Q: The target is a CdiI immunity protein domain-containing protein from Ancalomicrobiaceae.

Target sequence: MKIPPYFQRASEGFYQGALEYGGHTVEDCVGFGVGSVPQSQCPTLLEWLDFLIASPPEVVAEAWSSLRCEYDWEDPEFIRDILRQMRELCAHRVATGGGGMPG

Starting nanobody, numbered sequentially along its chain: QVQLVESGGGVVQAGGSLRLSCAASGSISSSDVMAWYRQAPGNVRRLVAAISGSGRLTNYEDSVRGRFTISRDNAENTVSLQMNSLKPEDTAIYYCNVNRVPPGSGPVVSSWGQGTQVTVSS

A: All structures and effects on binding here are computed predictions, plausible but not measured.

Q: If R56S/P107G were the only difference from the starting nanobody, our first reference, would binding remain the same?

A: No, it is predicted to decrease. Arg56 in CDR2 lies against target Glu47 and forms a salt bridge with it, whereas serine offers only a hydrogen bond. In CDR3, Pro107 has no stable contact and Gly107 just grazes target Arg84. Either the lost charge pair or a floppier loop could be responsible.

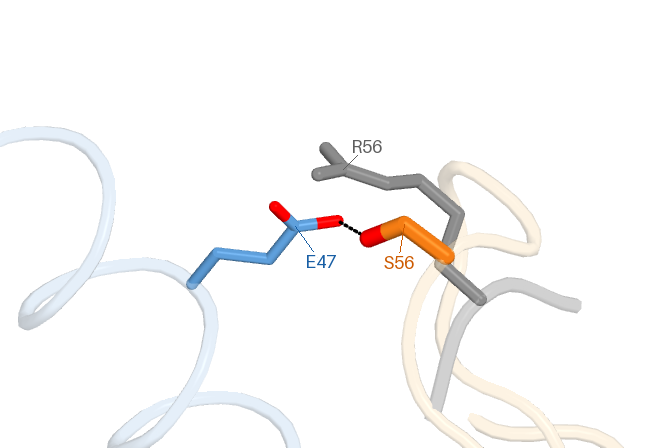
R56S beside target Glu47, with the old side chain gray, the new one orange and target residues blue. Throughout, dashed lines are the polar contacts of just the one model drawn; only those that persist from model to model count as bonds in the text.

Q: Would S52Y/N99D/G106A disrupt binding to the target?

A: Yes, predicted binding is severely disrupted, and the mutant cannot be placed reliably. In the reference, binder Ser52 rests on target Phe51, binder Asn99 brushes target Ala54 and Pro56, and binder Gly106 makes a backbone hydrogen bond to target Arg84. Crowding by tyrosine and a poorly accommodated aspartate are both possible.

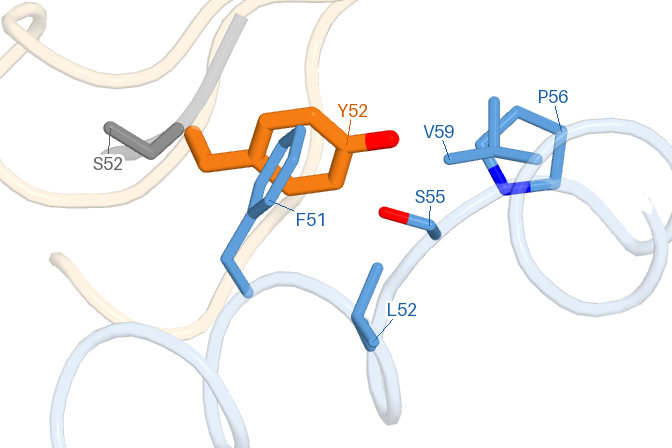
S52Y superimposed on the reference pose, near target Phe51, Ser55, Pro56 and Val59.

Q: Should G106F be considered a downgrade from the reference?

A: No, it is essentially a lateral move in the predictions, and it is not kept. The backbone hydrogen bond from this CDR3 position to target Arg84 survives, while the added ring finds no partner.

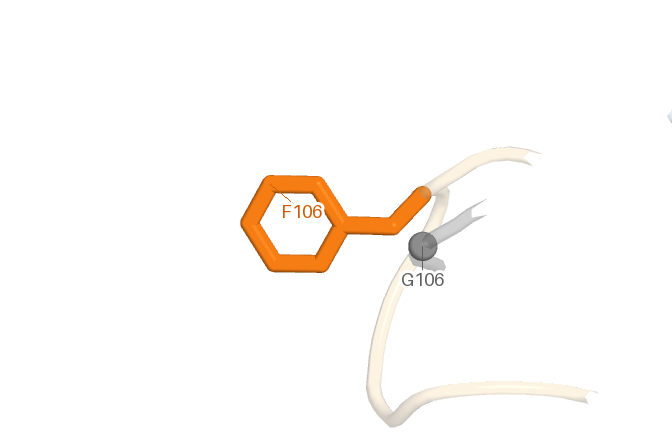
G106F, with no target residue close enough to draw.

Q: With I51T/N99D as the only change, would binding stay the same?

A: No, it is expected to fall sharply, with no trustworthy bound structure. Both original residues make only glancing contact: binder Ile51 with target Phe51, and binder Asn99 with target Ala54 and Pro56. N99D has now appeared in two heavy losses, though I51T could also disturb the support for CDR2.

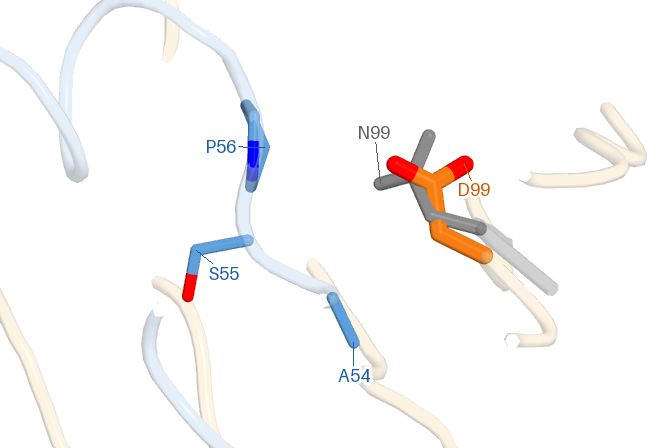
N99D near target Ala54, Ser55 and Pro56.

Q: Does I51Y/N99D interfere with binding?

A: Yes, modelled binding is far worse, and again no convincing complex emerges. Binder position 51, at the edge of target Phe51, receives a large ring this time, yet the result repeats. The shared N99D is the natural suspect, since target Ala54 and Pro56 offer nothing to balance a negative charge. Without a single mutant, this remains an inference.

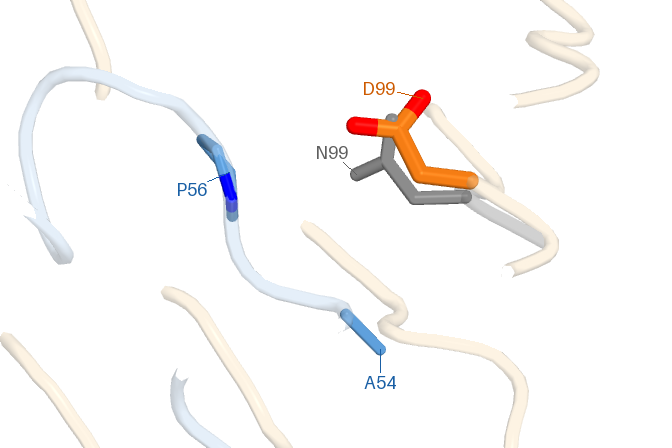
N99D overlaid on the reference pose, beside target Ala54 and Pro56.

Q: Is R56K/L57F a step down from the reference?

A: No, it is a predicted upgrade and becomes the new reference. In CDR2, Lys56 retains the salt bridge to target Glu47, with less packing than arginine. Binder Phe57 sits against target Glu47, Trp48 and Phe51, as leucine does, but its broad ring may fit this aromatic patch better. This pair alone cannot show which mutation helps.

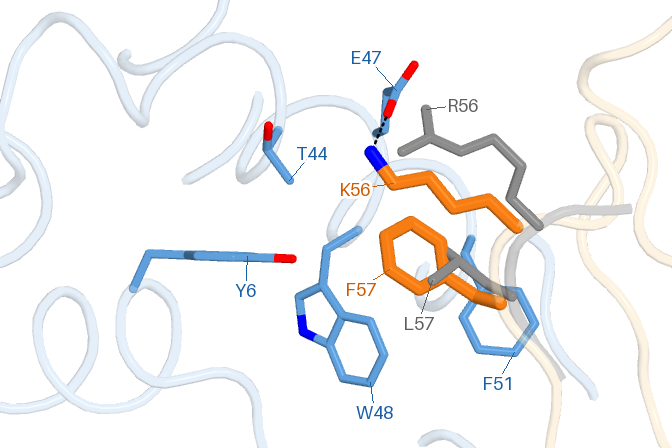
R56K/L57F among target Tyr6, Thr44, Glu47, Trp48 and Phe51.

Q: If only V108I separated a mutant from this reference, would binding be unchanged?

A: Yes, it is predicted to stay about the same, so binder Val108 remains. The CDR3 side chain trades contact with target Arg80 for target Ile53. Elsewhere, binder Ser52 gains a hydrogen bond to target Glu47, binder Lys56 loses its salt bridge, and some packing shifts. The gains and losses may cancel.

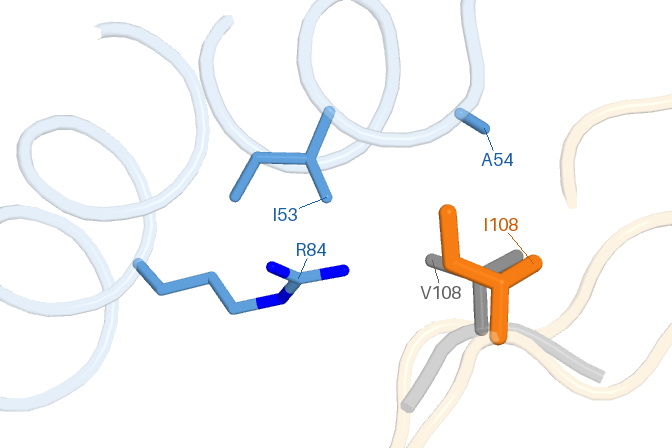
V108I near target Ile53, Ala54 and Arg84, with the old binder laid onto the new pose.

Q: Would V101Q disrupt binding?

A: No, it enhances predicted binding and is carried forward. Like valine, Gln101 in CDR3 nestles against target Ile53 and Ala54, but it also hydrogen-bonds to target Arg84. Glutamine probably suits this spot because its carbon stem preserves packing while its amide reaches a polar partner.

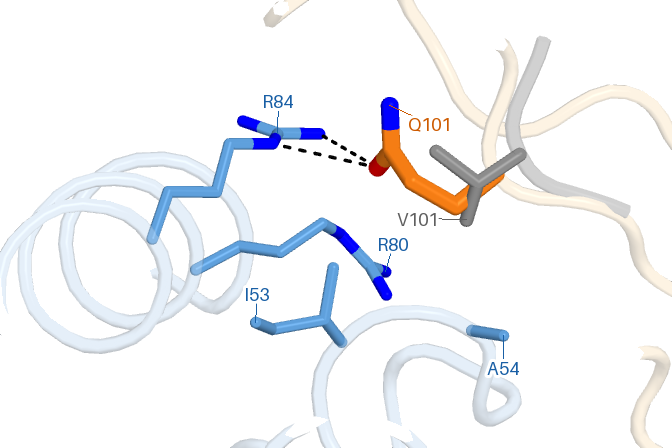
V101Q with target Ile53, Ala54, Arg80 and Arg84.

Q: Should P103R count as a downgrade?

A: Yes, the predicted downgrade is large. Neither residue makes lasting target contact from this CDR3 position, so direct contacts do not explain it. Binder Gln101 loses its packing against target Ala54, while binder Lys56 gains some against target Glu47. Proline may hold the loop in a useful shape.

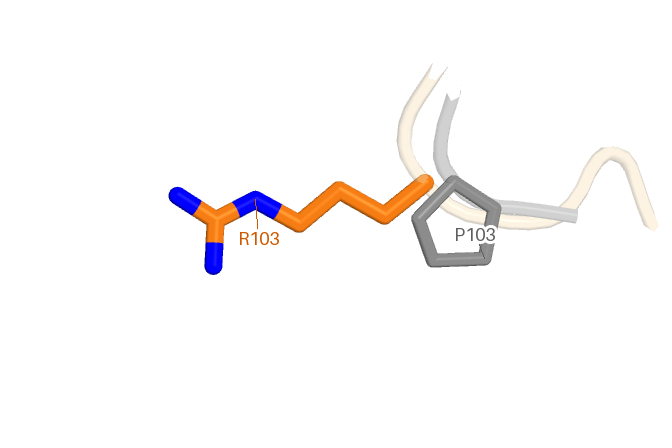
P103R, with no target residue near enough to show.

Q: Would binding remain the same with P103R/V108I?

A: No, it is computed to drop steeply. Binder Arg103 still has no steady partner. Binder Ile108 reaches target Ile53 as well as Arg80, and binder Asn99 gains a hydrogen bond to the backbone of target Ala54, but binder Gln101 stops packing against target Ile53 and Ala54. Given the single mutants, P103R is the likelier cause.

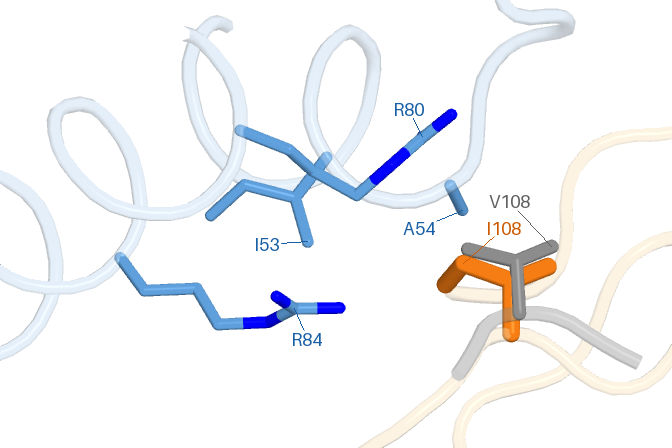
V108I beside target Ile53, Ala54, Arg80 and Arg84.

Q: Would S52D/K56G/V108R impair binding?

A: Yes, badly, according to the prediction, which yields no dependable binding position. K56G removes the side chain that pairs with target Glu47. S52D puts an acid where serine meets target Phe51, and V108R puts a positive charge where valine meets target Arg80, itself positive. Any of these could contribute.

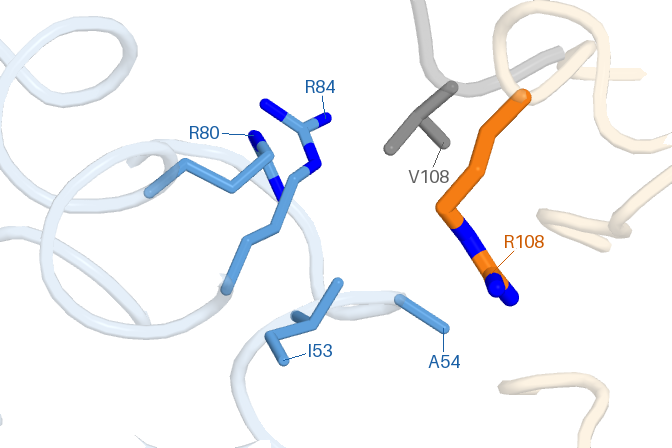
V108R placed on the reference pose, near target Ile53, Ala54, Arg80 and Arg84.

Q: Is F57S/N99E/S105N a downgrade from the reference?

A: Yes, a major predicted downgrade, leaving the bound arrangement uncertain. F57S removes the ring that lies against target Trp48 and Phe51. N99E again brings an acid toward target Ala54 and Pro56, and S105N alters a residue that only skims target Arg84. The first two look more suspicious, but their effects cannot be separated.

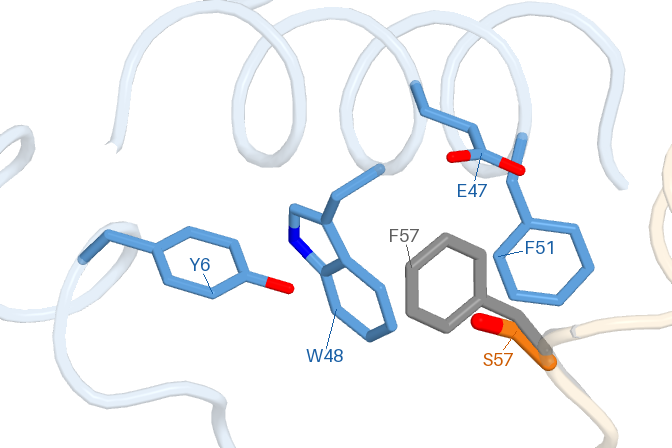
F57S mapped onto the reference pose, with target Tyr6, Glu47, Trp48 and Phe51.

Q: If F57L were the sole difference, would binding hold steady?

A: No, it is predicted to decrease, so binder Phe57 stays. Leucine still contacts target Glu47, Trp48 and Phe51, but neighboring binder Lys56 loses its salt bridge. This reversal isolates position 57 and suggests that the ring contributes to the earlier R56K/L57F gain, perhaps by filling the patch more fully.

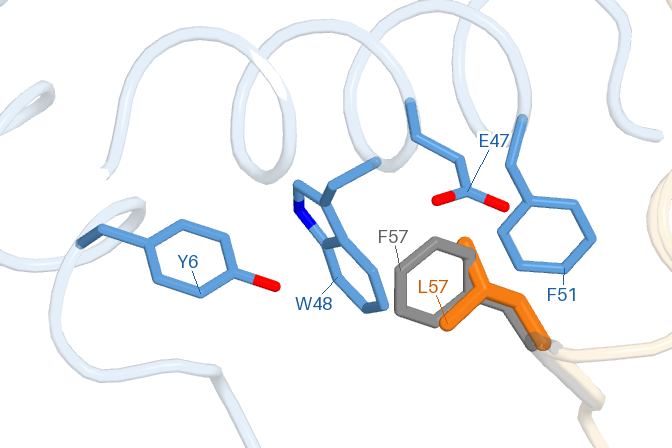
F57L against target Tyr6, Glu47, Trp48 and Phe51.

Q: Does S31G/I51T/S52R disrupt binding?

A: Yes, modelled binding is much weaker. Binder positions 31 and 51 still graze target Ala54 and Phe51, respectively, and binder Arg52 rests on that same Phe51, as serine does. Framework Tyr37 loses its packing against target Pro56. Arginine's bulk might shift the binder, but the contacts do not fully explain so large a loss.

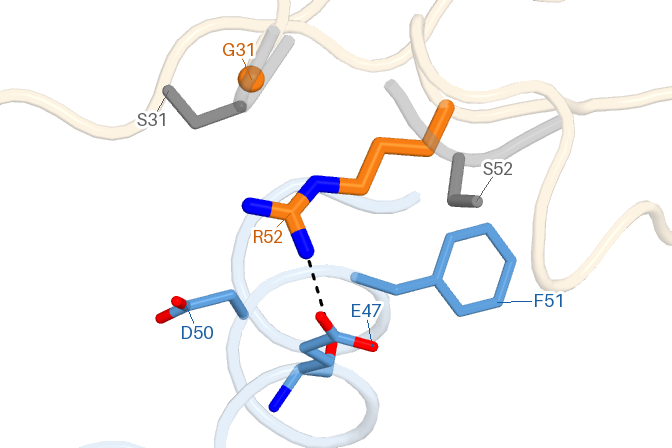
S31G/S52R near target Glu47, Asp50 and Phe51.

Q: Should Q101V/P103R be regarded as a downgrade?

A: Yes, it is a predicted downgrade, and neither mutation is kept. Binder Val101 retains packing against target Ile53 and Ala54 but lacks the hydrogen bond to target Arg84, and binder Arg103 has no steady partner. Some contacts with target Ser55 and Glu58 also disappear. The loss is milder than with P103R alone, so the effects do not simply add.

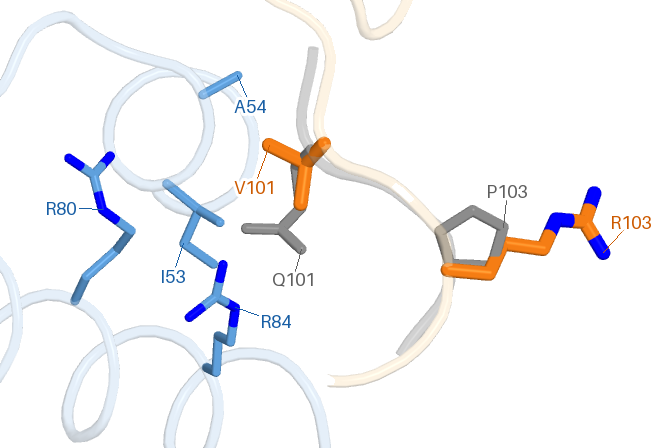
Q101V/P103R with target Ile53, Ala54, Arg80 and Arg84.

Q: If S54N/T58S/N59D were the only difference from the reference, would binding remain the same?

A: No, it is predicted to increase, and all three CDR2 mutations enter the reference. Binder Asn54 gives up serine's hydrogen bond to target Glu47, and binder position 58 still only brushes target Phe51. Binder Asp59 keeps the packing against target Met1 and Val59, but exchanges a hydrogen bond with target Glu62 for an awkward pairing of like charges.

The compensation may lie elsewhere: framework Arg65 gains a salt bridge to target Glu62, and binder Ser31 now meets target Asp50. Meanwhile, binder Tyr37 loses its hydrogen bond to target Glu58, and binder Gln101 its packing against target Ala54. No single mutation can take the credit.

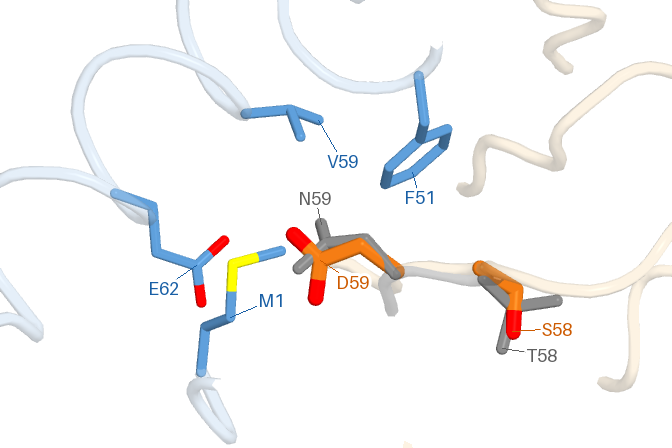
T58S/N59D near target Met1, Phe51, Val59 and Glu62.

Q: Would N54S/Q101V disrupt binding?

A: Yes, predicted binding weakens. Binder Ser54 does not recover its hydrogen bond to target Glu47. Binder Val101 touches target Ile53 and Ala54 but forfeits the bond to target Arg84, while binder Asn99 gains one to the backbone of target Ala54. Losing glutamine is the likelier cause, given its earlier benefit alone.

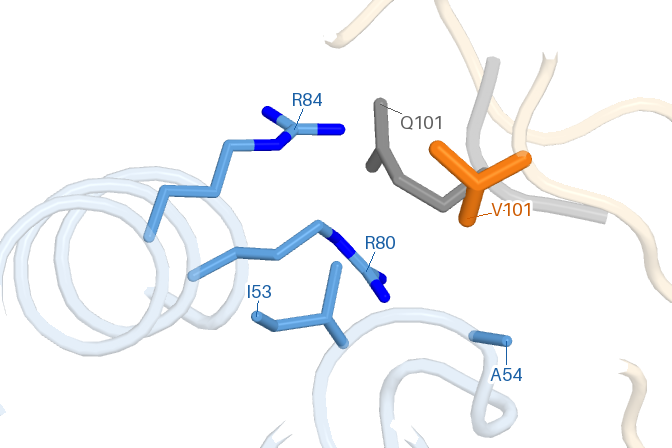
Q101V beside target Ile53, Ala54, Arg80 and Arg84.

Q: Which design is best overall?

A: S54N/R56K/L57F/T58S/N59D/V101Q, which has a confidently modelled interface and is predicted to be far better than the start.

Its sequence: QVQLVESGGGVVQAGGSLRLSCAASGSISSSDVMAWYRQAPGNVRRLVAAISGNGKFSDYEDSVRGRFTISRDNAENTVSLQMNSLKPEDTAIYYCNVNRQPPGSGPVVSSWGQGTQVTVSS

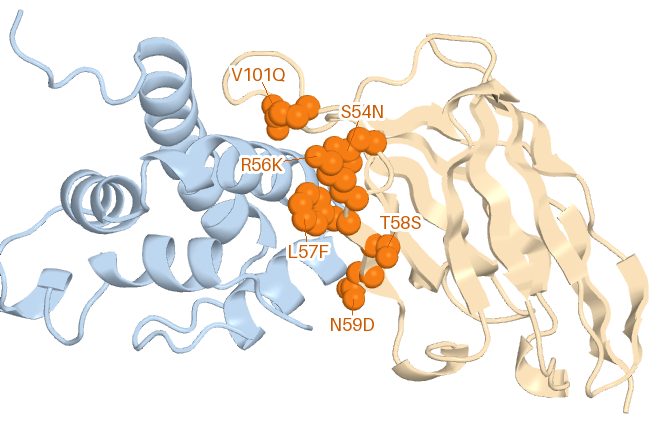
The final complex, with the target pale blue, the binder pale orange and mutated side chains as orange spheres.

Q: What does this target want from a binder?

A: The predictions most clearly favor an aromatic ring at binder position 57, against target Trp48 and Phe51, and glutamine at binder position 101, reaching target Arg84. The favored design also pairs positive binder Lys56 and Arg65 with target Glu47 and Glu62. Binder Val33, Tyr37, Leu47 and Val108 supply further packing, and binder Gly106 adds a backbone hydrogen bond.

The predictions also favor keeping binder Pro103, despite its lack of steady contact. They argue against acids at binder position 99, bulky or charged residues at 52, and replacing binder Ile51, although those warnings rest only on combined mutations.